Swapping antibody residues against a RelE/StbE family toxin

The surface covered by this antibody Fv was a stretch of beta sheet with exposed aromatic and aliphatic side chains, bordered by a polar loop and by helices. It belonged to a RelE/StbE family mRNA interferase toxin from a type II toxin-antitoxin system of Methanosarcinales incertae sedis. All structures were modelled, and every verdict on binding was a prediction drawn from them, with nothing measured.

Target sequence: MYALFITNKVKKEIKKVPKQPLNRIYEAIESLKKEPRPKGALKIKGNEGYRLRVGDYRILYAVNDHDQVVYIYRVKSRGAVYK

Starting design: VH: QVQLPESGPRLVKPSETLSLTCSVSGEINSSVPQHFTWIRQHPGKGLEWIGNINQRGRTLYSPSLKTRLTISIDTSKNQFYLRLNSATAADTAVYYCARRTVSEPLWEGDNTIEVVWGQGTTVTVSS VL: DIVMTQSPLSLPVTPGEPASISCRSSQSSSLGEGITFLDWYLQKPGQSPQLLIYLVSNRASGVPDRFSGSGSGTYFTLKISRVEAEDVGVYYCMQSTSSSYTFGQGTKVEIK

In silico complex, binder last:
């Protein structure tokens, strides 16, 4: 099982997310510990960057298999939710 | 309070195998993610990465050393090992082991990364 | 492979003044959007190295807030806002990928 590393940027970004989508975002991020490359995850660019859609939001993360860590570095909407 | 003592012969003859052991305080095979590293420093020079091994035995090797290099781990002994075959005088250095650990404080507090280094051991390759 | 180039290689400083060390990688970050595995280490005289900064800008535990890291792409900087005598030693940047780790040559910081 992988550990999660939540960046300070993400901790700030989630404070702006409404409660209902936030709960779904929490659940999606937690599920990455068991499976860091779920079917809904799209590889962005490079070997370790991924995007996972959760409703109107996208979770951007990187996977380091050697360290067994998932680095969550952005949570943003399809629009400009975090202006 | 040495947490990662390096041990092994300090004098190695040319063409022989350089072998070192790093003893890790605490359990290697814990649920906390960590990996283990060998690094060396030639006299008067900077740091050179040799290779890593993770808790599952997966390795990463420096390309310049890869053909002579084996890193292994024994989780029952809380030890990991360096073997560098066909030693030459150019392998004379201080050898360090290190452990990198990632803490996981979910959503509260800051995540932290901790790296603990051994004190280093000098290996001389000489006839 | 990535080559890490530090500047300057020798940095004489006066206590109380700021210091700045740069590190340039031969390749732009290809590790994904917004995450770069770039660390800074300090090796004090006669000691093993210690982690100062990880992931470009995060201070390791116990590292004073006078140390800060920044940068993106191929160019990274370590700053000491006010140098203290205990800050002498050799500073290394290190960049990692999924397959390899590379140290810079080191920057020797000493009191002038």
């Amino acid at each position: 099982m992988y550990a999660l590393f939540i960046t300070n940027k993400v901790k700030k970004e989630i404070k702006k997310v409404p409660k209902q989508p936030l709960n779904r975002i929490y659940e999606a991020i937690e599920s990455l510990k068991k499976e860091p490359r779920p079917k809904g995850a799209l590889k962005i660019k490079g070997n370790e960057g991924y995007r996972l859609r959760v409703g109107d939001y996208r979770i951007l993360y990187a996977v380091n298999d050697h360290d067994q860590v998932v680095y969550i570095y952005r949570v943003k909407s399809r629009g400009a939710v975090y202006k | 309070q040495v947490q990662l003592p390096e041990s092994g012969p300090r004098l190695v003859k040319p063409s022989e195998t350089l072998s070192l052991t790093c003893s890790v305080s605490g359990e290697i095979n814990s649920s906390v993610p960590q990996h283990f590293t060998w690094i060396r420093q030639h006299p008067g020079k900077g740091l050179e990465w040799i290779g890593n091994i993770n808790q599952r035995g997966r390795t990463l090797y420096s390309p310049s050393l890869k053909t002579r290099l084996t890193i292994s781990i024994d989780t029952s002994k809380n030890q990991f090992y360096l073997r560098l075959n066909s030693a030459t005088a150019a392998d004379t250095a201080v050898y360090y082991c290190a452990r990198r650990t990632v803490s996981e404080p979910l959503w509260e507090g800051d995540n932290t990364i901790e790296v603990v280094w051994g004190q280093g051991t000098t290996v001389t390759v000489s006839s | 492979d990535i080559v890490m180039t530090q500047s300057p290689l020798s940095l004489p400083v006066t206590p109380g003044e700021p210091a700045s060390i740069s590190c340039r990688s031969s390749q732009s970050s290809s590790l994904g959007e917004g995450i770069t595995f770039l660390d800074w280490y300090l090796q004090k005289p006669g000691q093993s190295p210690q982690l100062l900064i990880y992931l470009v800008s995060n201070r390791a535990s116990g590292v004073p807030d006078r140390f800060s890291g920044s940068g993106s792409g191929t160019y990274f900087t370590l700053k000491i806002s006010r140098v203290e005598a205990e800050d002498v030693g050799v500073y290394y940047c290190m960049q990692s990928t999924s397959s390899s780790y590379t140290f810079g040559q080191g920057t020797k910081v000493e009191i002038k």

Numbering runs sequentially along each chain. Binder residues are marked heavy or light, and all others are the target's.

The first candidate swapped light Ser30 to Ala, Gly32 to Ile, Gly34 to Tyr and Tyr101 to Lys, and the predicted effect was negative. Light Ile32 reached Tyr73 and light Tyr34 lay against Lys9, while heavy Ile113 left Phe5. The added packing brought no net benefit, so the starting design remained the current lead.

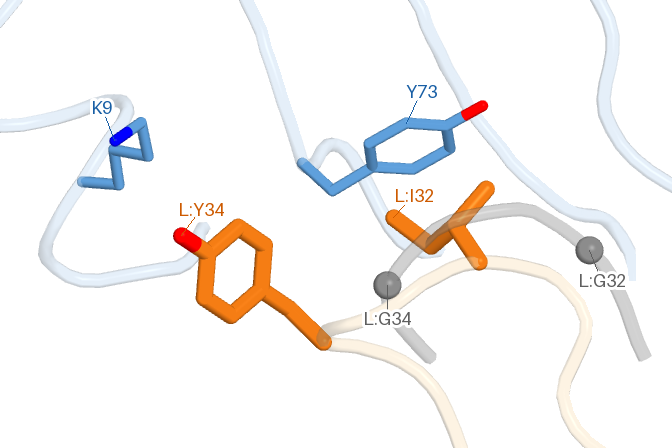
Light Gly32 to Ile and Gly34 to Tyr near Lys9 and Tyr73, with old side chains gray, new ones orange and target residues blue. Each close-up shows one of several predicted models, with close polar atoms joined by dashes; the discussion ignores those that don't recur across predictions.

Heavy Ser103 to Thr, with light Gly32 to Asp and Phe37 to Val, underperformed in silico. Light Val37 still met Tyr71, and light Asp32 only grazed Leu60 and Tyr73. A carboxylate beside those largely nonpolar groups may have been costly to desolvate.

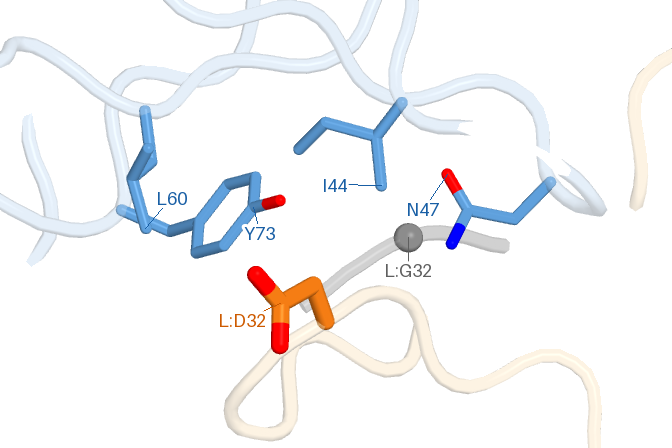
Light Gly32 to Asp, with Ile44, Asn47, Leu60 and Tyr73.

With heavy Arg58 to His and Leu60 to Tyr, plus light Ser30 to Asp and Leu31 to Ile, the modelled interface deteriorated. Light Ile31 settled against Ala62 and Tyr73, but heavy Asn54 lost its packing and hydrogen bond with His66, and heavy Arg56 stopped resting on Gln68. Losses at this polar loop plausibly outweighed the gains.

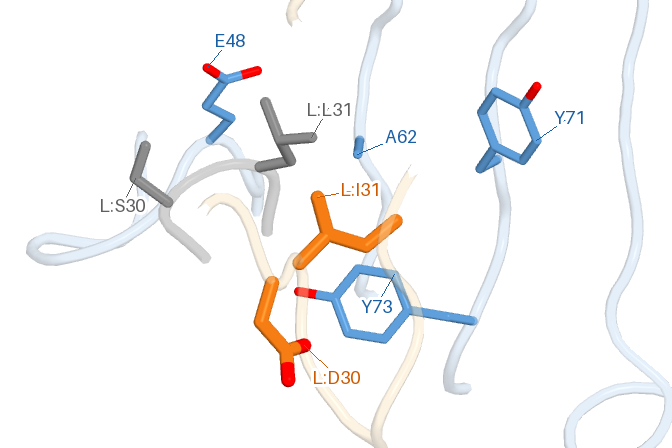
Light Leu31 to Ile and Ser30 to Asp, with Glu48, Ala62, Tyr71 and Tyr73.

Swapping heavy Ile53 to Arg, Asn54 to Tyr, Ser103 to Thr and Asn111 to His was predicted to weaken binding greatly. The two asparagines had hydrogen bonded to the backbones of His66 and Ile6. No reliable pose emerged, leaving the new contacts unknown.

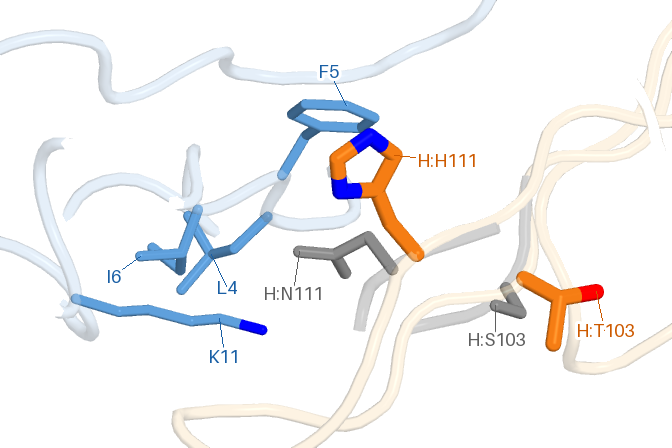
Heavy Asn111 to His and Ser103 to Thr, with Leu4, Phe5, Ile6 and Lys11.

Heavy Asn52 to Phe, Arg58 to Met and Arg100 to Asn, together with light Leu55 to Tyr, had a strongly negative predicted effect. Light Tyr55 kept Phe5 and Tyr71 and added a hydrogen bond to Asp67. Heavy Phe52 and Met58 pressed against His66 while heavy His35 and Asn54 lost their packing there, which suggested crowding.

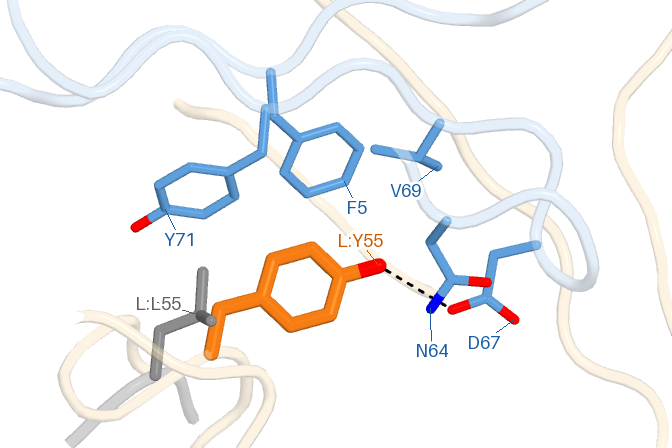
Light Leu55 to Tyr, with Phe5, Asp67 and Tyr71.

The next candidate combined heavy Asn54 to His and Glu104 to Asn with light Gly32 to Tyr and Glu33 to Ile, and it underperformed in silico. Light Tyr32 found Glu48, Ala62 and the Val63 backbone. However, the heavy swaps gave up the hydrogen bond to His66 and a salt bridge with Lys33, possibly a poor trade.

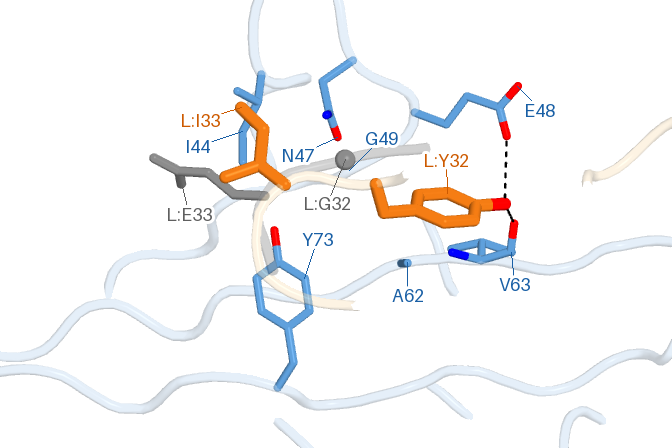
Light Gly32 to Tyr and Glu33 to Ile, with Asn47, Glu48, Ala62, Val63 and Tyr73.

Heavy Arg58 to Asp and Ile113 to Phe, alongside light Phe37 to Trp and Tyr54 to Trp, were predicted to weaken binding. The larger tryptophan rings merely kept their predecessors' partners, Tyr71 and Phe5, and heavy position 113 lost touch with Phe5.

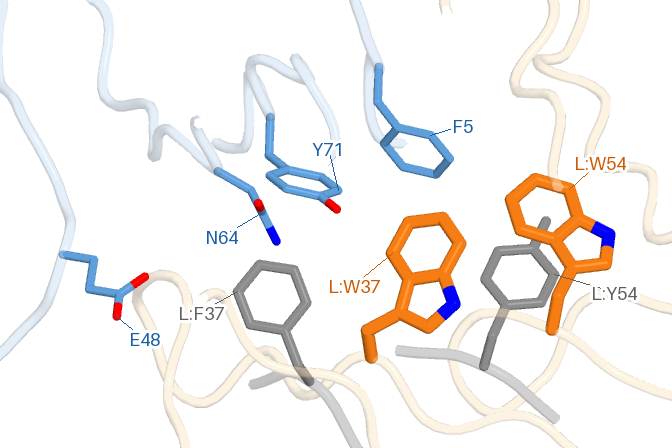
Light Phe37 to Trp and Tyr54 to Trp, with Phe5 and Tyr71.

After heavy Glu108 to Gln, Asp110 to Asn and Ile113 to Pro, plus light Glu33 to Lys, the modelled interface deteriorated. None of the new residues held a steady contact. Heavy Ile113 had packed against Phe5, and light Glu33 had both packed against Tyr73 and bonded to it through its own backbone.

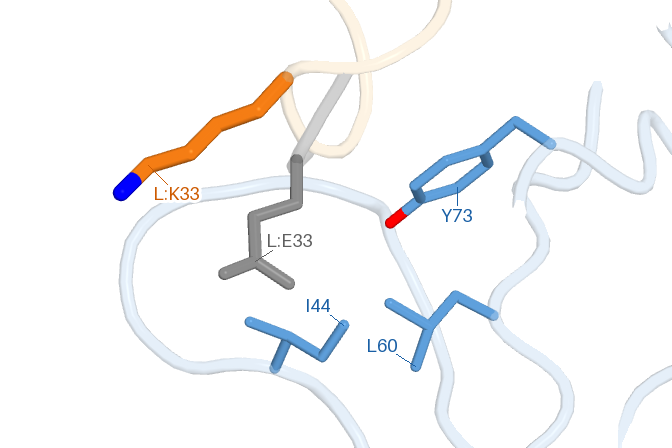
Light Glu33 to Lys, with Ile44, Leu60 and Tyr73.

For heavy Arg56 to Ala, Ser103 to Glu and Glu104 to Leu with light Glu33 to Gly, the predicted effect was negative. The pose moved, and heavy Leu104 lay on Leu4 and Phe5 without the Lys33 salt bridge. Heavy Ala56 no longer reached Gln68 and light Gly33 only brushed Tyr73, so trimming those side chains probably contributed.

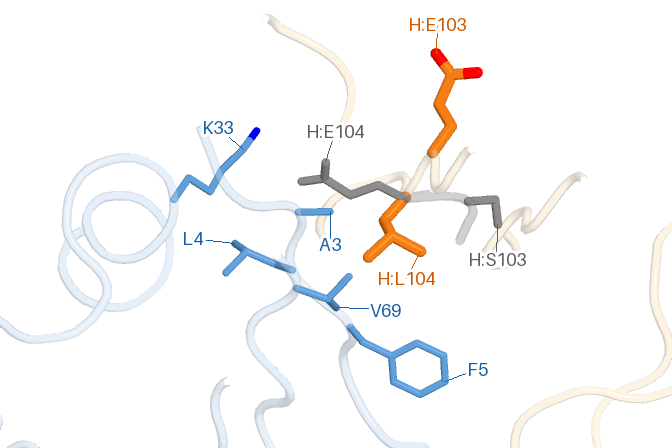
Heavy Glu104 to Leu and Ser103 to Glu, with Leu4, Phe5 and Lys33.

Heavy Glu104 to Ser, Asn111 to Phe and Thr112 to Ile, with light Gly32 to Val, outperformed the current lead in silico. In a shifted pose, heavy Phe111 gave up the hydrogen bond to Ile6 but covered Leu4, Phe5 and Val69, a hydrophobic patch suited to a phenyl ring. Heavy Ser104 exchanged the salt bridge for hydrogen bonds with the Leu4 backbone and Lys33, while heavy Ile112 made no lasting contact. Light Val32 packed against Ala62 and Tyr73, and light Glu33 paired with Lys9. No swap could be credited alone, and all four were carried forward.

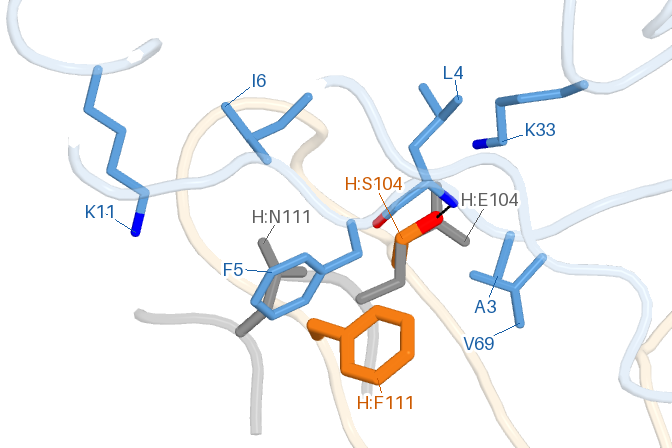
Heavy Asn111 to Phe and Glu104 to Ser, with Leu4, Phe5, Lys33 and Val69.

With heavy Ser31 to Phe, Pro33 to Phe, Glu108 to Val and Gly109 to Tyr, the modelled interface deteriorated sharply. Heavy Pro33 had fitted against Tyr2, Ala3 and Gln68. Three new aromatic rings may have been too bulky, but there was no trustworthy pose to confirm it.

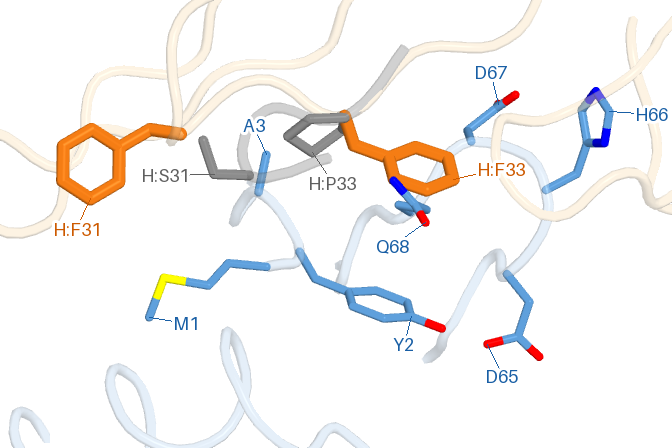
Heavy Pro33 to Phe and Ser31 to Phe, overlaid on the earlier pose, with Tyr2, Ala3 and Gln68.

Heavy Ser31 to Thr and Leu60 to Asn, plus light Ile35 to Tyr and Tyr101 to Phe, underperformed badly in silico. Heavy Leu60 had packed against His66, and light Ile35 against Phe5 and Tyr71. This candidate could not be placed with confidence either, so the cause stayed unresolved.

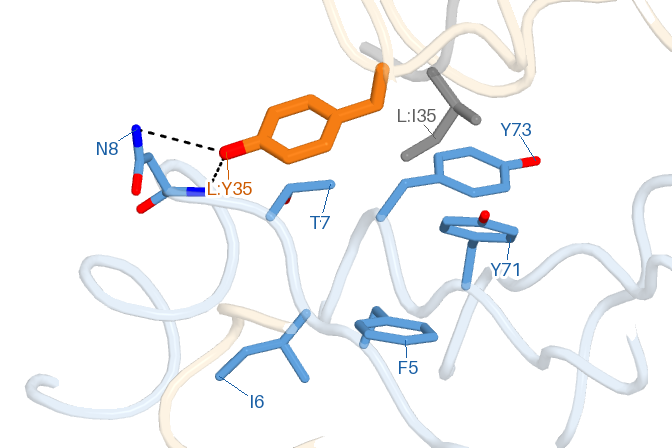
Light Ile35 to Tyr, with Phe5, Thr7, Tyr71 and Tyr73.

Swapping heavy Val32 to Pro, Val102 to Ile and Gly109 to Leu, along with light Phe37 to Leu, was predicted to strengthen binding. Heavy position 102 moved its packing from Ala3 to Val69, light Leu37 kept Tyr71, and heavy Trp107 gained a hydrogen bond to Glu30 as heavy Ser104 lost its bond to Lys33. Heavy Pro32 and Leu109 had no steady partners, so any contribution was probably through loop shape. This became the current lead.

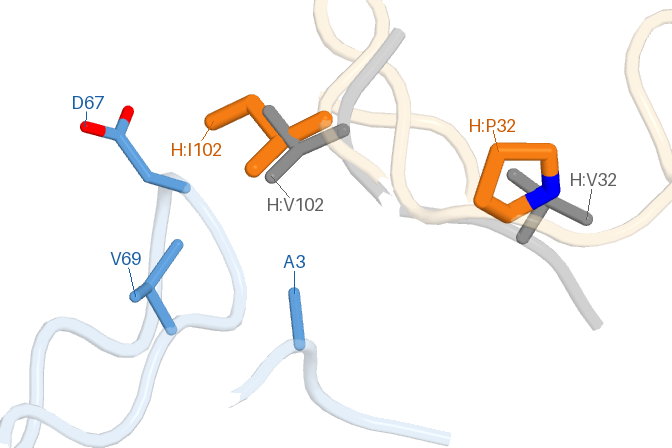
Heavy Val102 to Ile and Val32 to Pro, with Ala3, Asp67 and Val69.

Heavy His35 to Ser, with light Ser29 to Leu and Ser30 to Gln, had a positive predicted effect. The small serine surrendered packing on His66 and a hydrogen bond to Asp67, and neither light swap engaged the target. Elsewhere heavy Glu108 gained Tyr26 and light Glu33 packed against Arg74, while heavy Arg58 lost a salt bridge with Asp65 and light Leu37 left Tyr71. These mixed changes did not explain the gain well, but all three swaps were kept.

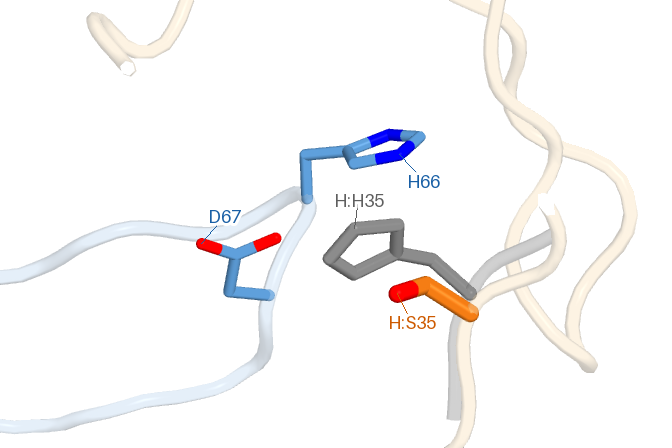
Heavy His35 to Ser, with His66 and Asp67.

Heavy Ser30 to Trp, Ser104 to Gly and Asp110 to Asn, with light Leu31 to Asn, were predicted to weaken binding substantially. Heavy Gly104 lacked the hydroxyl that had bonded to the Leu4 backbone. Light Leu31 had nestled against Glu48, Ala62 and Tyr71, whereas the polar asparagine only skimmed the last two. Either loss could have mattered.

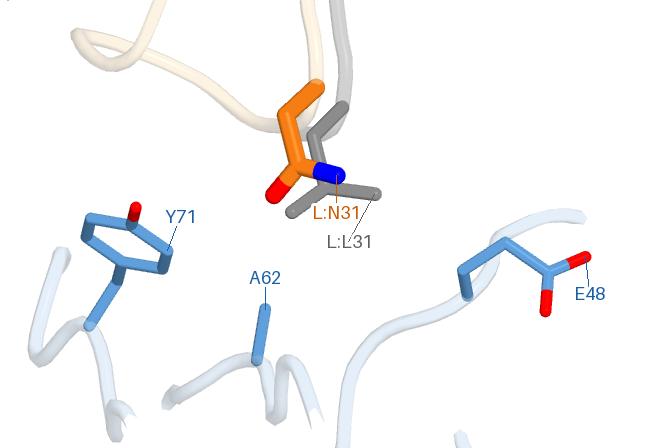
Light Leu31 to Asn, with Glu48, Ala62 and Tyr71.

With heavy Ile102 to Asp, plus light Leu31 to Arg, Ile35 to Ala and Asn58 to Thr, the modelled interface deteriorated severely. Heavy Asp102 put a charge against nonpolar Val69, and light Ala35 fell short of Thr7. Light Arg31 traded its packing for a salt bridge with Glu48, which apparently did not compensate.

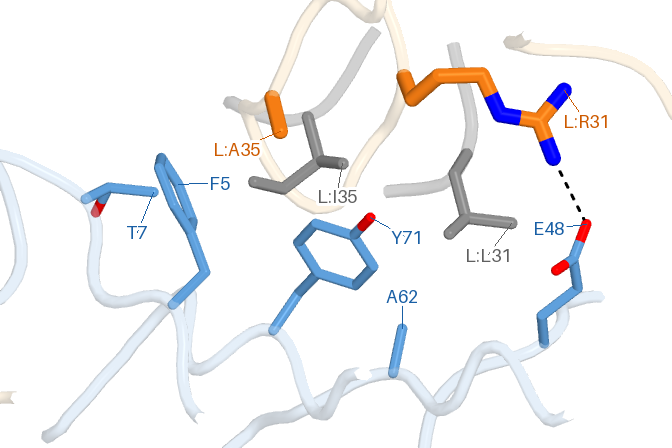
Light Ile35 to Ala and Leu31 to Arg, with Phe5, Thr7, Glu48, Ala62 and Tyr71.

The best design overall was the fourteenth candidate, which also inherited the swaps of the tenth and thirteenth. It far outperformed the start in silico, with a confidently modelled interface.

Final design: VH: QVQLPESGPRLVKPSETLSLTCSVSGEINSSPPQSFTWIRQHPGKGLEWIGNINQRGRTLYSPSLKTRLTISIDTSKNQFYLRLNSATAADTAVYYCARRTISSPLWELDFIIEVVWGQGTTVTVSS VL: DIVMTQSPLSLPVTPGEPASISCRSSQSLQLVEGITLLDWYLQKPGQSPQLLIYLVSNRASGVPDRFSGSGSGTYFTLKISRVEAEDVGVYYCMQSTSSSYTFGQGTKVEIK

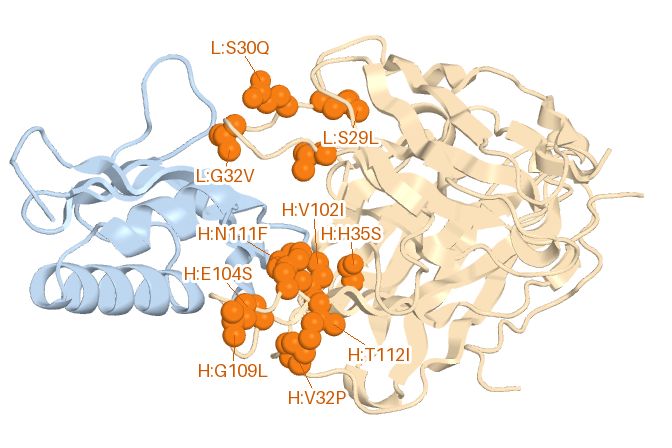
The final complex, with the target pale blue, the binder pale orange and side chains changed from the start as orange spheres.

The predictions favored hydrophobic cover on the sheet, though swaps were only ever tested in groups. That meant an aromatic ring at heavy 111 over Leu4, Phe5 and Val69, an aliphatic side chain at heavy 102, and branched aliphatics at light 31, 32, 35 and 55 across Phe5, Ala62, Tyr71 and Tyr73. Heavy Trp107, never varied, lay against Leu4, Ile6, Tyr26 and Ile29.

Around that core they favored specific polar partners: a small hydroxyl at heavy 104 for the Leu4 backbone, heavy Asn54 and Arg56 for His66 and Gln68, and an acid at light 33 for Lys9 and Arg74. They argued against stripping those partners, crowding the His66 loop with larger rings, or putting charged or polar groups where aliphatic side chains covered the sheet.